Engineer: A phenylalanine sits on a helix near the start of our target, an NlpC/P60 domain-containing protein from Actinomycetes. The binder is a nanobody, numbered sequentially along its chain.

The target sequence is: MSAAPAIDGSLASAVVAEAFKYIGTPYVSGGASPSGFDCSGFLQYVFAQVGVSLPRTSSAQAAAGYRVSASEARAGDLIYQPGHIGIYLGDGQHIAARSPGTPLKAGPVYMTSPQYIRVLG

The starting nanobody is: EVQLVESGGGLVQPGGSLRLSCAASGFTGKIAVEGWFRQAPGQEREFVALIIIDLGFTDYEDSAKGRFTISRDNAKNTVYLQMNSLKPEDTGVYFCAALATPSSSSSAYLYWGQGTQVTVSS

The two are predicted to dock like this:
């Protein structure tokens, strides 16, 4: 069945480690598997591997937890702006399936007004 | 800047062993995750193994389970991949990867080494 979620930041580390495995995966619109991901499909797949169900769309995912301030944000939080969602890595970095032609990668956050969403309570 | 330097590759017969090393330098704080990927000619780079240093957590792709072991020497900032029972299908360039914060920045980035060739043939 589902794994019990970790109480501390170790679940966040498990999310980051799982996400790391898929660096280089092609972007596929509508994709939610290691053969190809879109932005929200990537999050749904990764969080499922650590026992956390997220809804399919990025806007629904942004509503699935509670907002935290940029100063409270930590690795494993979702980072969202309409049109894009990713996994925050801390220190102004995120990992995401970004756009067609760009393999899944980690790098600096370029969103102008992102929201940070805590789902790993 | 962050440097990842792999070593330990070579030519080996099927059933043989190699130990790969990846030495990291030029970063601040802790490296959040490190891993190994491999790439055969004409193929995509594929995940092999990872370690999360603070948790001692490791994971492997299916064909590596039971044959490969990832480990880390924190004092030397070096990650190792012990590869046993090597098969011709393991042939490829092995790359170390790390999510690290370079000394010149407050932001973490994913870094890659230059790769070390592993060739398994009879």
């Amino acid at each position: 069945m589902s794994a019990a979620p970790a109480i501390d930041g170790s679940l966040a580390s498990a999310v980051v480690a799982e996400a790391f495995k898929y660096i280089g995966t092609p972007y596929v619109s509508g994709g939610a598997s290691p053969s190809g991901f879109d932005c929200s499909g990537f999050l749904q797949y990764v969080f499922a591997q650590v026992g956390v169900s997220l809804p399919r769309t990025s806007s629904a995912q942004a509503a699935a937890g509670y907002r935290v301030s940029a100063s409270e944000a930590r690795a494993g939080d979702l980072i969202y702006q309409p049109g894009h969602i990713g996994i925050y890595l801390g220190d102004g970095q995120h990992i995401a399936a970004r756009s067609p032609g760009t393999p899944l990668k980690a790098g600096p956050v370029y969103m102008t007004s992102p929201q940070y969403i805590r789902v790993l309570g | 800047e962050v440097q990842l330097v792999e070593s330990g590759g070579g030519l080996v017969q099927p059933g043989g062993s190699l130990r790969l090393s990846c030495a990291a330098s030029g970063f601040t704080g802790k490296i959040a995750v490190e891993g190994w990927f491999r790439q055969a000619p004409g193929q995509e780079r594929e995940f092999v193994a990872l370690i999360i240093i603070d948790l001692g957590f490791t994971d492997y792709e299916d064909s590596a389970k039971g044959r490969f072991t990832i480990s880390r020497d924190n004092a030397k900032n070096t990650v190792y991949l012990q590869m046993n029972s090597l098969k011709p299908e393991d042939t490829g360039v092995y790359f170390c990867a790390a999510l690290a914060t370079p000394s010149s920045s407050s932001s973490a980035y994913l870094y890659w080494g230059q790769g070390t060739q592993v060739t398994v043939s009879s």

Analyst: Every structure and binding effect we discuss is a prediction rather than a measurement. The starting nanobody has no reliable pose, so its contacts are unknown.

Engineer: Can Y109E, in CDR3, be regarded as beneficial for engaging the target?

Analyst: No, it is predicted to be inconsequential. With an acid replacing the aromatic ring, the pose remains uncertain, and the starting design stays.

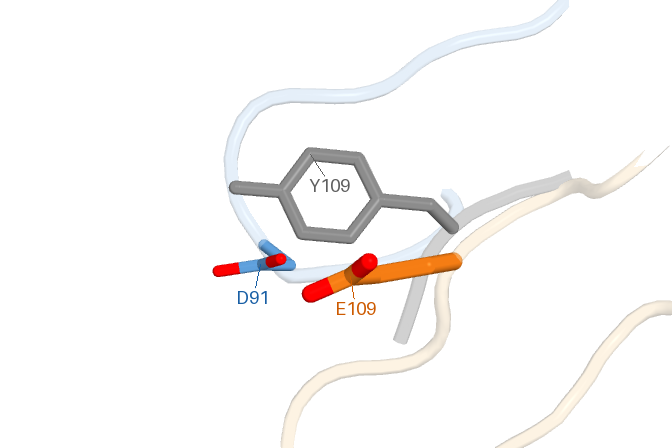
Y109E near target D91, with the old binder laid onto the new pose, the old side chain gray, the new one orange and target residues blue. In every panel, a dashed line is a polar contact in that particular model; some don't hold up in repeat predictions, and the text doesn't count them.

Engineer: What would you anticipate from D59Y, in CDR2?

Analyst: A decline in predicted binding. The mutation trades a negative charge for a bulky ring, but there is no dependable pose to explain the loss.

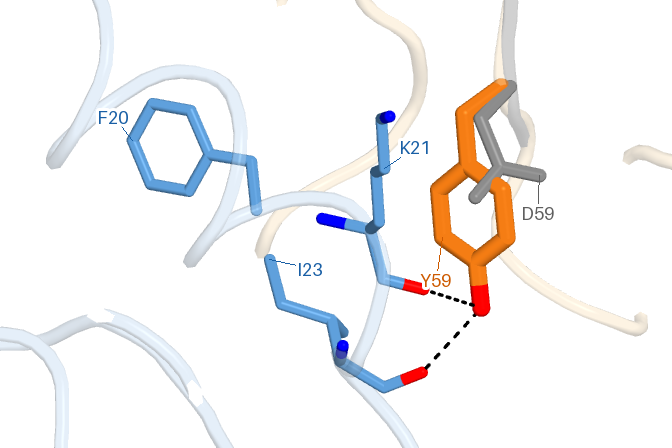
D59Y near target F20, K21 and I23, with the old binder laid onto the new pose.

Engineer: Would L55I/F57I/S106L, across CDR2 and CDR3, be a step backward?

Analyst: No, the prediction is more like standing still. These aliphatic side chains leave the placement unresolved and are not kept.

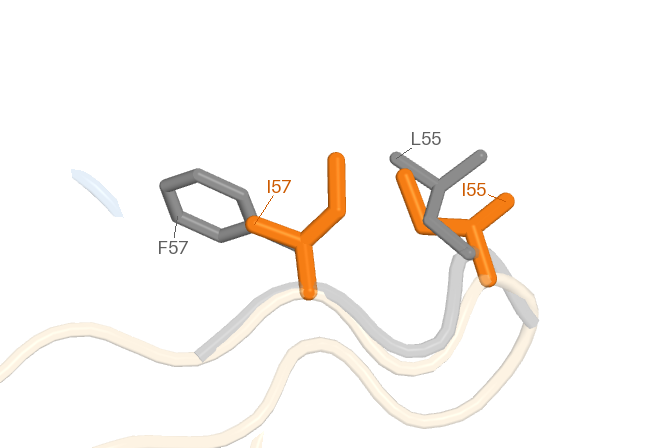
L55I/F57I, with the old binder laid onto the new pose and no target residue close enough to draw.

Engineer: If the binder carried V33W in CDR1, would binding get stronger?

Analyst: No, it is expected to weaken instead. Tryptophan may be too large here, though without a settled pose that is a guess.

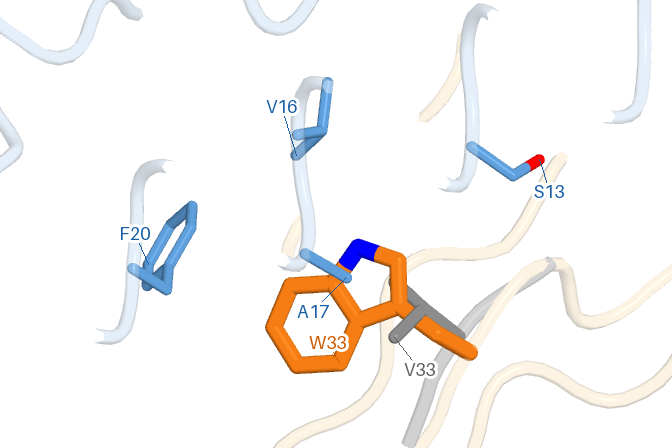
V33W near target S13, V16, A17 and F20, with the old binder laid onto the new pose.

Engineer: Is L55W, in CDR2, beneficial?

Analyst: No, it makes little computed difference. The larger hydrophobic surface still yields no trustworthy pose.

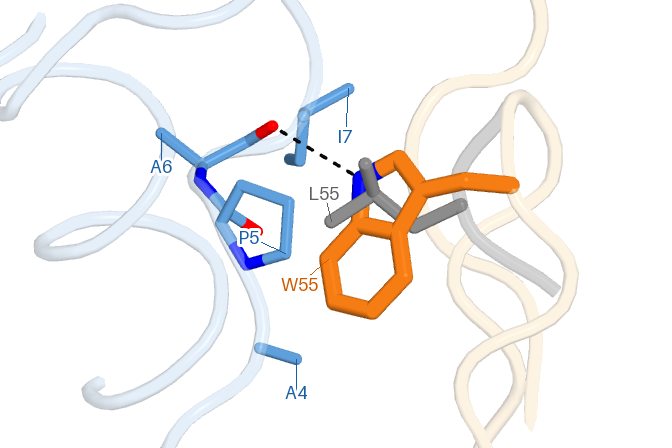
L55W near target A4, P5, A6 and I7, with the old binder laid onto the new pose.

Engineer: What would you expect from V33P/L55I/A97L, one mutation in each CDR?

Analyst: A predicted decline, with no reliable contacts to show which mutation is responsible. The starting nanobody remains the best design so far.

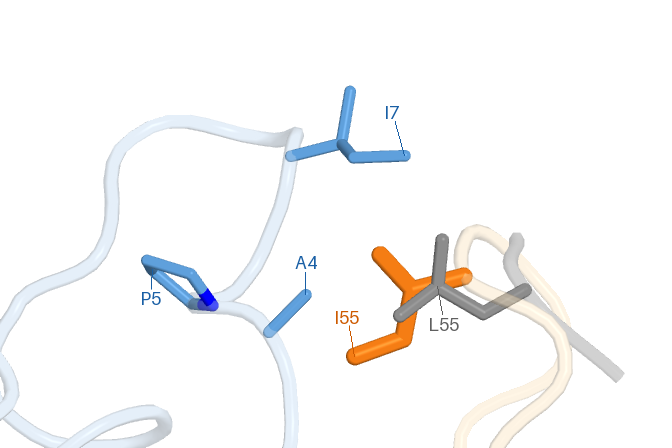
L55I near target A4, P5 and I7, with the old binder laid onto the new pose.

Engineer: Would V33I/P102T/S107G, in CDR1 and CDR3, set the binder back?

Analyst: No, it is a large predicted step forward and becomes the best design so far. There is now a credible pose, with binder I33 against a hydrophobic patch formed by target I7, A17 and F20. Binder G107 grazes target L89, G90 and D91, while binder T102 makes no lasting contact.

Isoleucine may fill the patch better than valine without the bulk of tryptophan. Removing a proline and adding a glycine could also let CDR3 take a new shape, so no single mutation gets the credit.

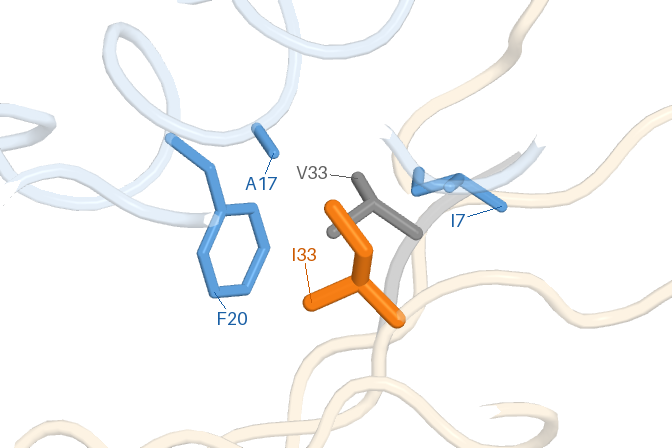
V33I with target I7, A17 and F20.

Engineer: Binder L50, in CDR2, rests on target F20 and K21. Would L50I make binding stronger?

Analyst: No, modelled binding weakens sharply, so leucine stays. The pose shifts, I50 meets target A17 and F20 but not K21, and binder A97 loses its contact with F20. Isoleucine branches closer to the backbone than leucine, which probably spoils the fit against this helix despite their equal size.

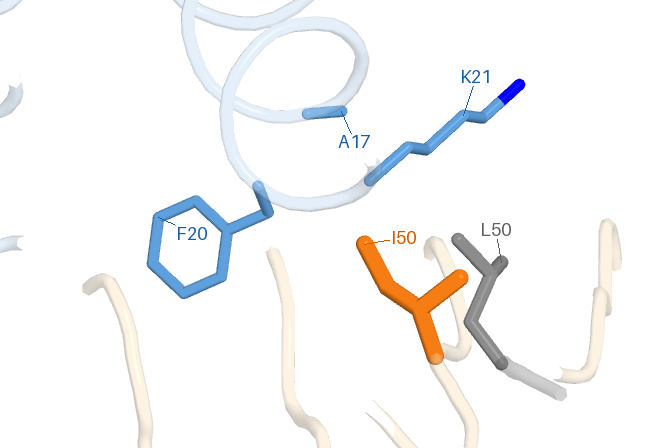
L50I with target A17, F20 and K21.

Engineer: In CDR3, T101 and S106 have no stable contacts, while Y109 hydrogen-bonds to target D91 and lies against D91 and Q93. Can T101A/S106R/Y109K be considered beneficial?

Analyst: Yes, it is predicted to help, and all three mutations carry forward. Binder K109 keeps the contact with target Q93 but gives up D91, which binder T102 now touches and hydrogen-bonds to. Binder R106 brushes target A73, R74, A75, L89 and G90, and binder A101 has no steady partner. The handover to T102 may help, as may extra positive charge near the acidic D91, but these effects cannot be separated.

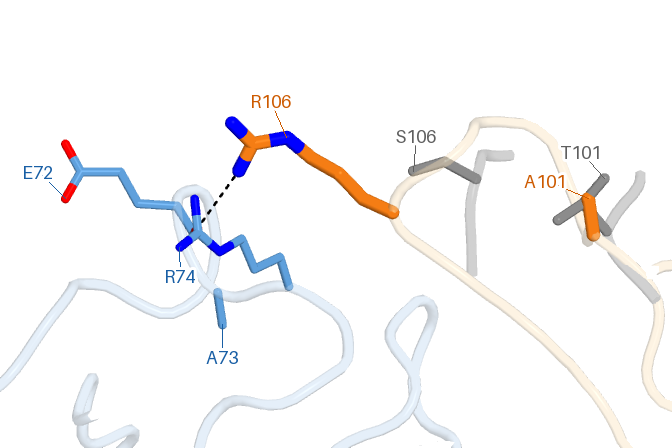
T101A/S106R with target E72, A73 and R74.

Engineer: Binder L50 still sits on target F20 and K21. What would you anticipate from L50I in this new background?

Analyst: A steep predicted decline again. The nanobody takes a different pose, in which I50 contacts only target F20. Seeing the loss in both backgrounds strengthens the inference that leucine's shape matters.

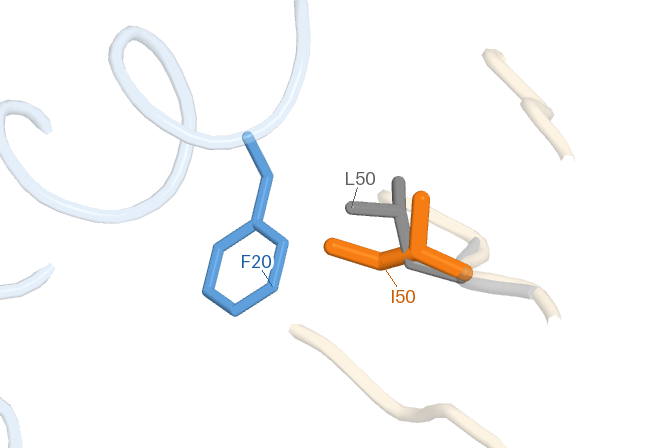
L50I with target F20, the old binder laid onto the new pose.

Engineer: Alongside those L50 contacts, binder I52 lies against target P5 and I7, and binder K109 against target Q93. Would L50Y/I52V/K109S be a step backward?

Analyst: Yes, computed binding worsens greatly, and the variant is dropped. Binder Y50 still reaches target F20 and K21, but the pose moves. Binder V52 keeps only target I7, S109 scarcely reaches target Q93, and T102 no longer presses against target D91. The larger tyrosine may displace the binder while the two shorter side chains give up packing.

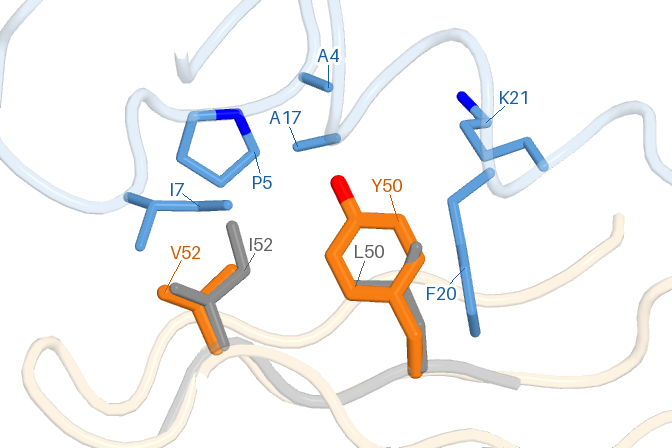
L50Y/I52V with target A4, P5, I7, A17, F20 and K21.

Engineer: A108, in CDR3, shares a backbone hydrogen bond with target L89. If the binder carried A108L, would it bind more strongly?

Analyst: Yes, predicted binding gets stronger, making this the best design so far. Binder L108 keeps that bond and adds packing against target P5, while binder S105 gains a backbone hydrogen bond with target A4. Binder I52 and F57 lose their contacts with P5. Leucine appears to take over the proline's nonpolar ring from CDR2, which may help secure the target's N-terminal loop against CDR3.

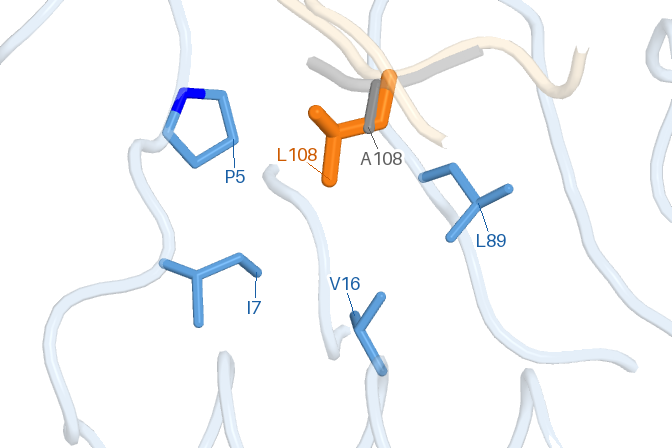
A108L with target P5, I7, V16 and L89.

Engineer: In CDR1, A32 contacts target I7 and G35 just reaches target F20. In CDR3, G107 skims target A4, P5, L89, G90 and D91. Is A32Y/G35I/G107K beneficial?

Analyst: No, it is predicted to be highly detrimental, and no reliable pose remains. Each mutation puts a large side chain where a tiny residue lies near the target, so crowding is plausible, as is lost glycine flexibility. None is kept.

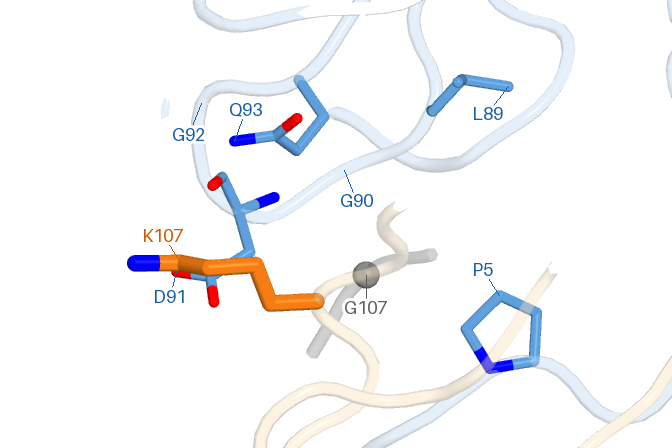
G107K near target P5, L89, G90, D91, G92 and Q93, with the variant laid onto the earlier design's pose.

Engineer: Binder D59 lies against target K21 and forms a salt bridge with it. Binder L55 grazes target I7 and G9, and binder R106 grazes target A4, P5, G90 and D91. What would you expect from L55K/D59S/R106Q?

Analyst: A decline in modelled binding, so it is set aside. Binder S59 makes only a hydrogen bond to target K21, K55 brushes target S10 and S13, and Q106 has no stable contact. Binder A32, I33 and I52 all lose target I7, although I33 gains target V16. Losing the salt bridge and that hydrophobic packing could each contribute.

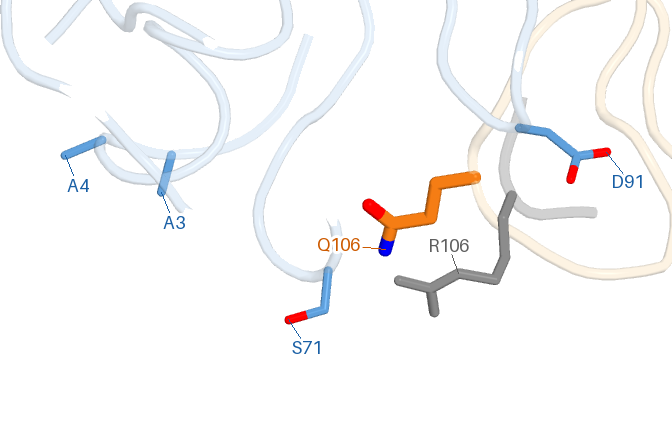
R106Q with target A3, A4, S71 and D91.

Engineer: Binder T102 touches and hydrogen-bonds to target D91, S105 rests on target A4 with a backbone hydrogen bond, and K109 meets target Q93. Would T102S/S105L/K109Q be a step backward?

Analyst: Yes, predicted binding worsens, and the variant is not kept. Binder S102 preserves both interactions with target D91, but L105 has no steady contact and Q109 only grazes target Q93. That points toward positions 105 and 109, though neither is changed alone here.

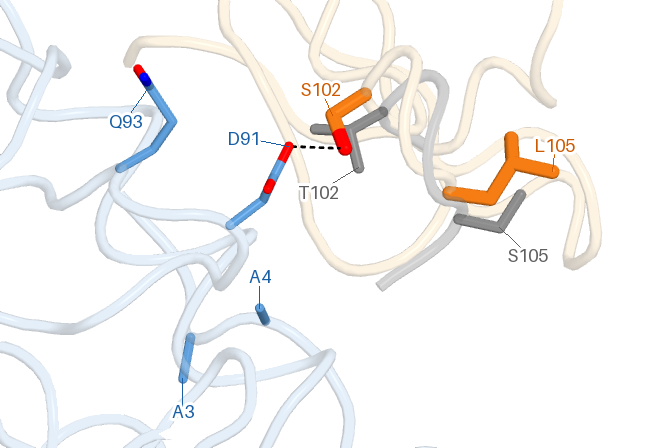
T102S/S105L with target A3, A4, D91 and Q93.

Engineer: Binder G35 and G107 retain their light contacts, around target F20 and G90 respectively, and binder D59 pairs with target K21. Would G35M/D59Y/G107L strengthen binding?

Analyst: No, it is expected to weaken greatly, and the pose becomes uncertain. Tyrosine cannot form the salt bridge, and both glycines again give way to bulky residues. Either could explain the loss, but there are no dependable contacts to decide it.

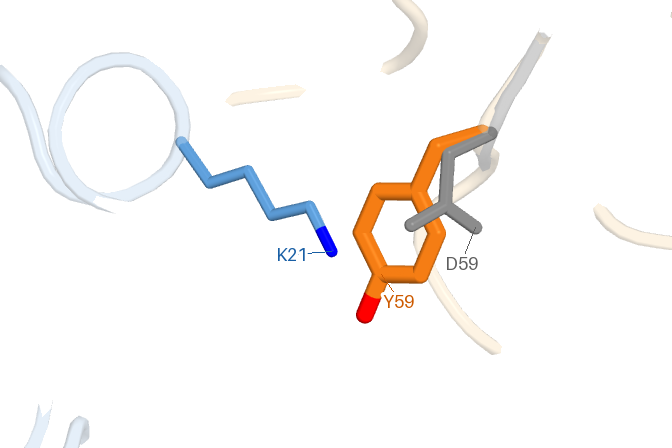
D59Y near target K21, with the variant laid onto the earlier design's pose.

Engineer: Which design comes out best overall?

Analyst: The one carrying V33I/T101A/P102T/S106R/S107G/A108L/Y109K, which has a confidently modelled interface and is predicted to bind far better than the start.

Its sequence is: EVQLVESGGGLVQPGGSLRLSCAASGFTGKIAIEGWFRQAPGQEREFVALIIIDLGFTDYEDSAKGRFTISRDNAKNTVYLQMNSLKPEDTGVYFCAALAATSSSRGLKLYWGQGTQVTVSS

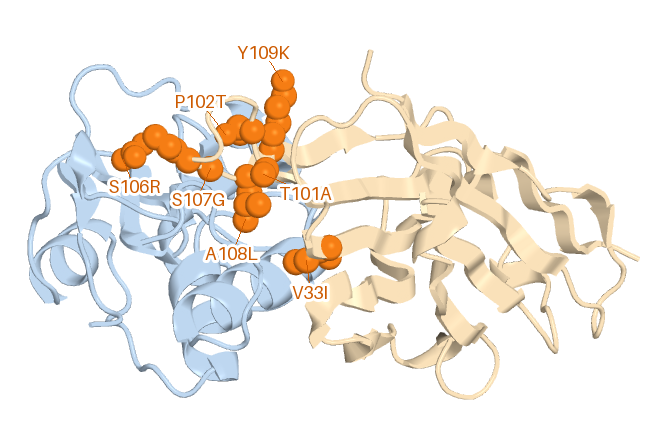
The final complex, with the target pale blue, the binder pale orange and side chains that differ from the start as orange spheres.

Engineer: So what does this target want from a binder?

Analyst: The predictions favor a closely fitted hydrophobic surface around target F20, supplied by binder I33, F37, L50, A97 and L110. Position 50 favors leucine over isoleucine, and position 33 appears to suit a medium aliphatic side chain. Nearby, binder A32, I33 and I52 cover target I7, while framework F37 and W112 meet target I23.

Around that core, they favor an acid at binder 59 facing target K21, small hydroxyl side chains at 102 and 104 for target D91, and lysine at 109 against target Q93. Binder S105 and L108 make backbone hydrogen bonds to target A4 and L89, with the leucine also covering target P5.

They disfavor tryptophan at binder 33 and tyrosine at 59. On the less direct evidence of combined mutations, they also argue against bulk at binder 32, 35, 105 and 107, where the best design keeps small residues close to the target.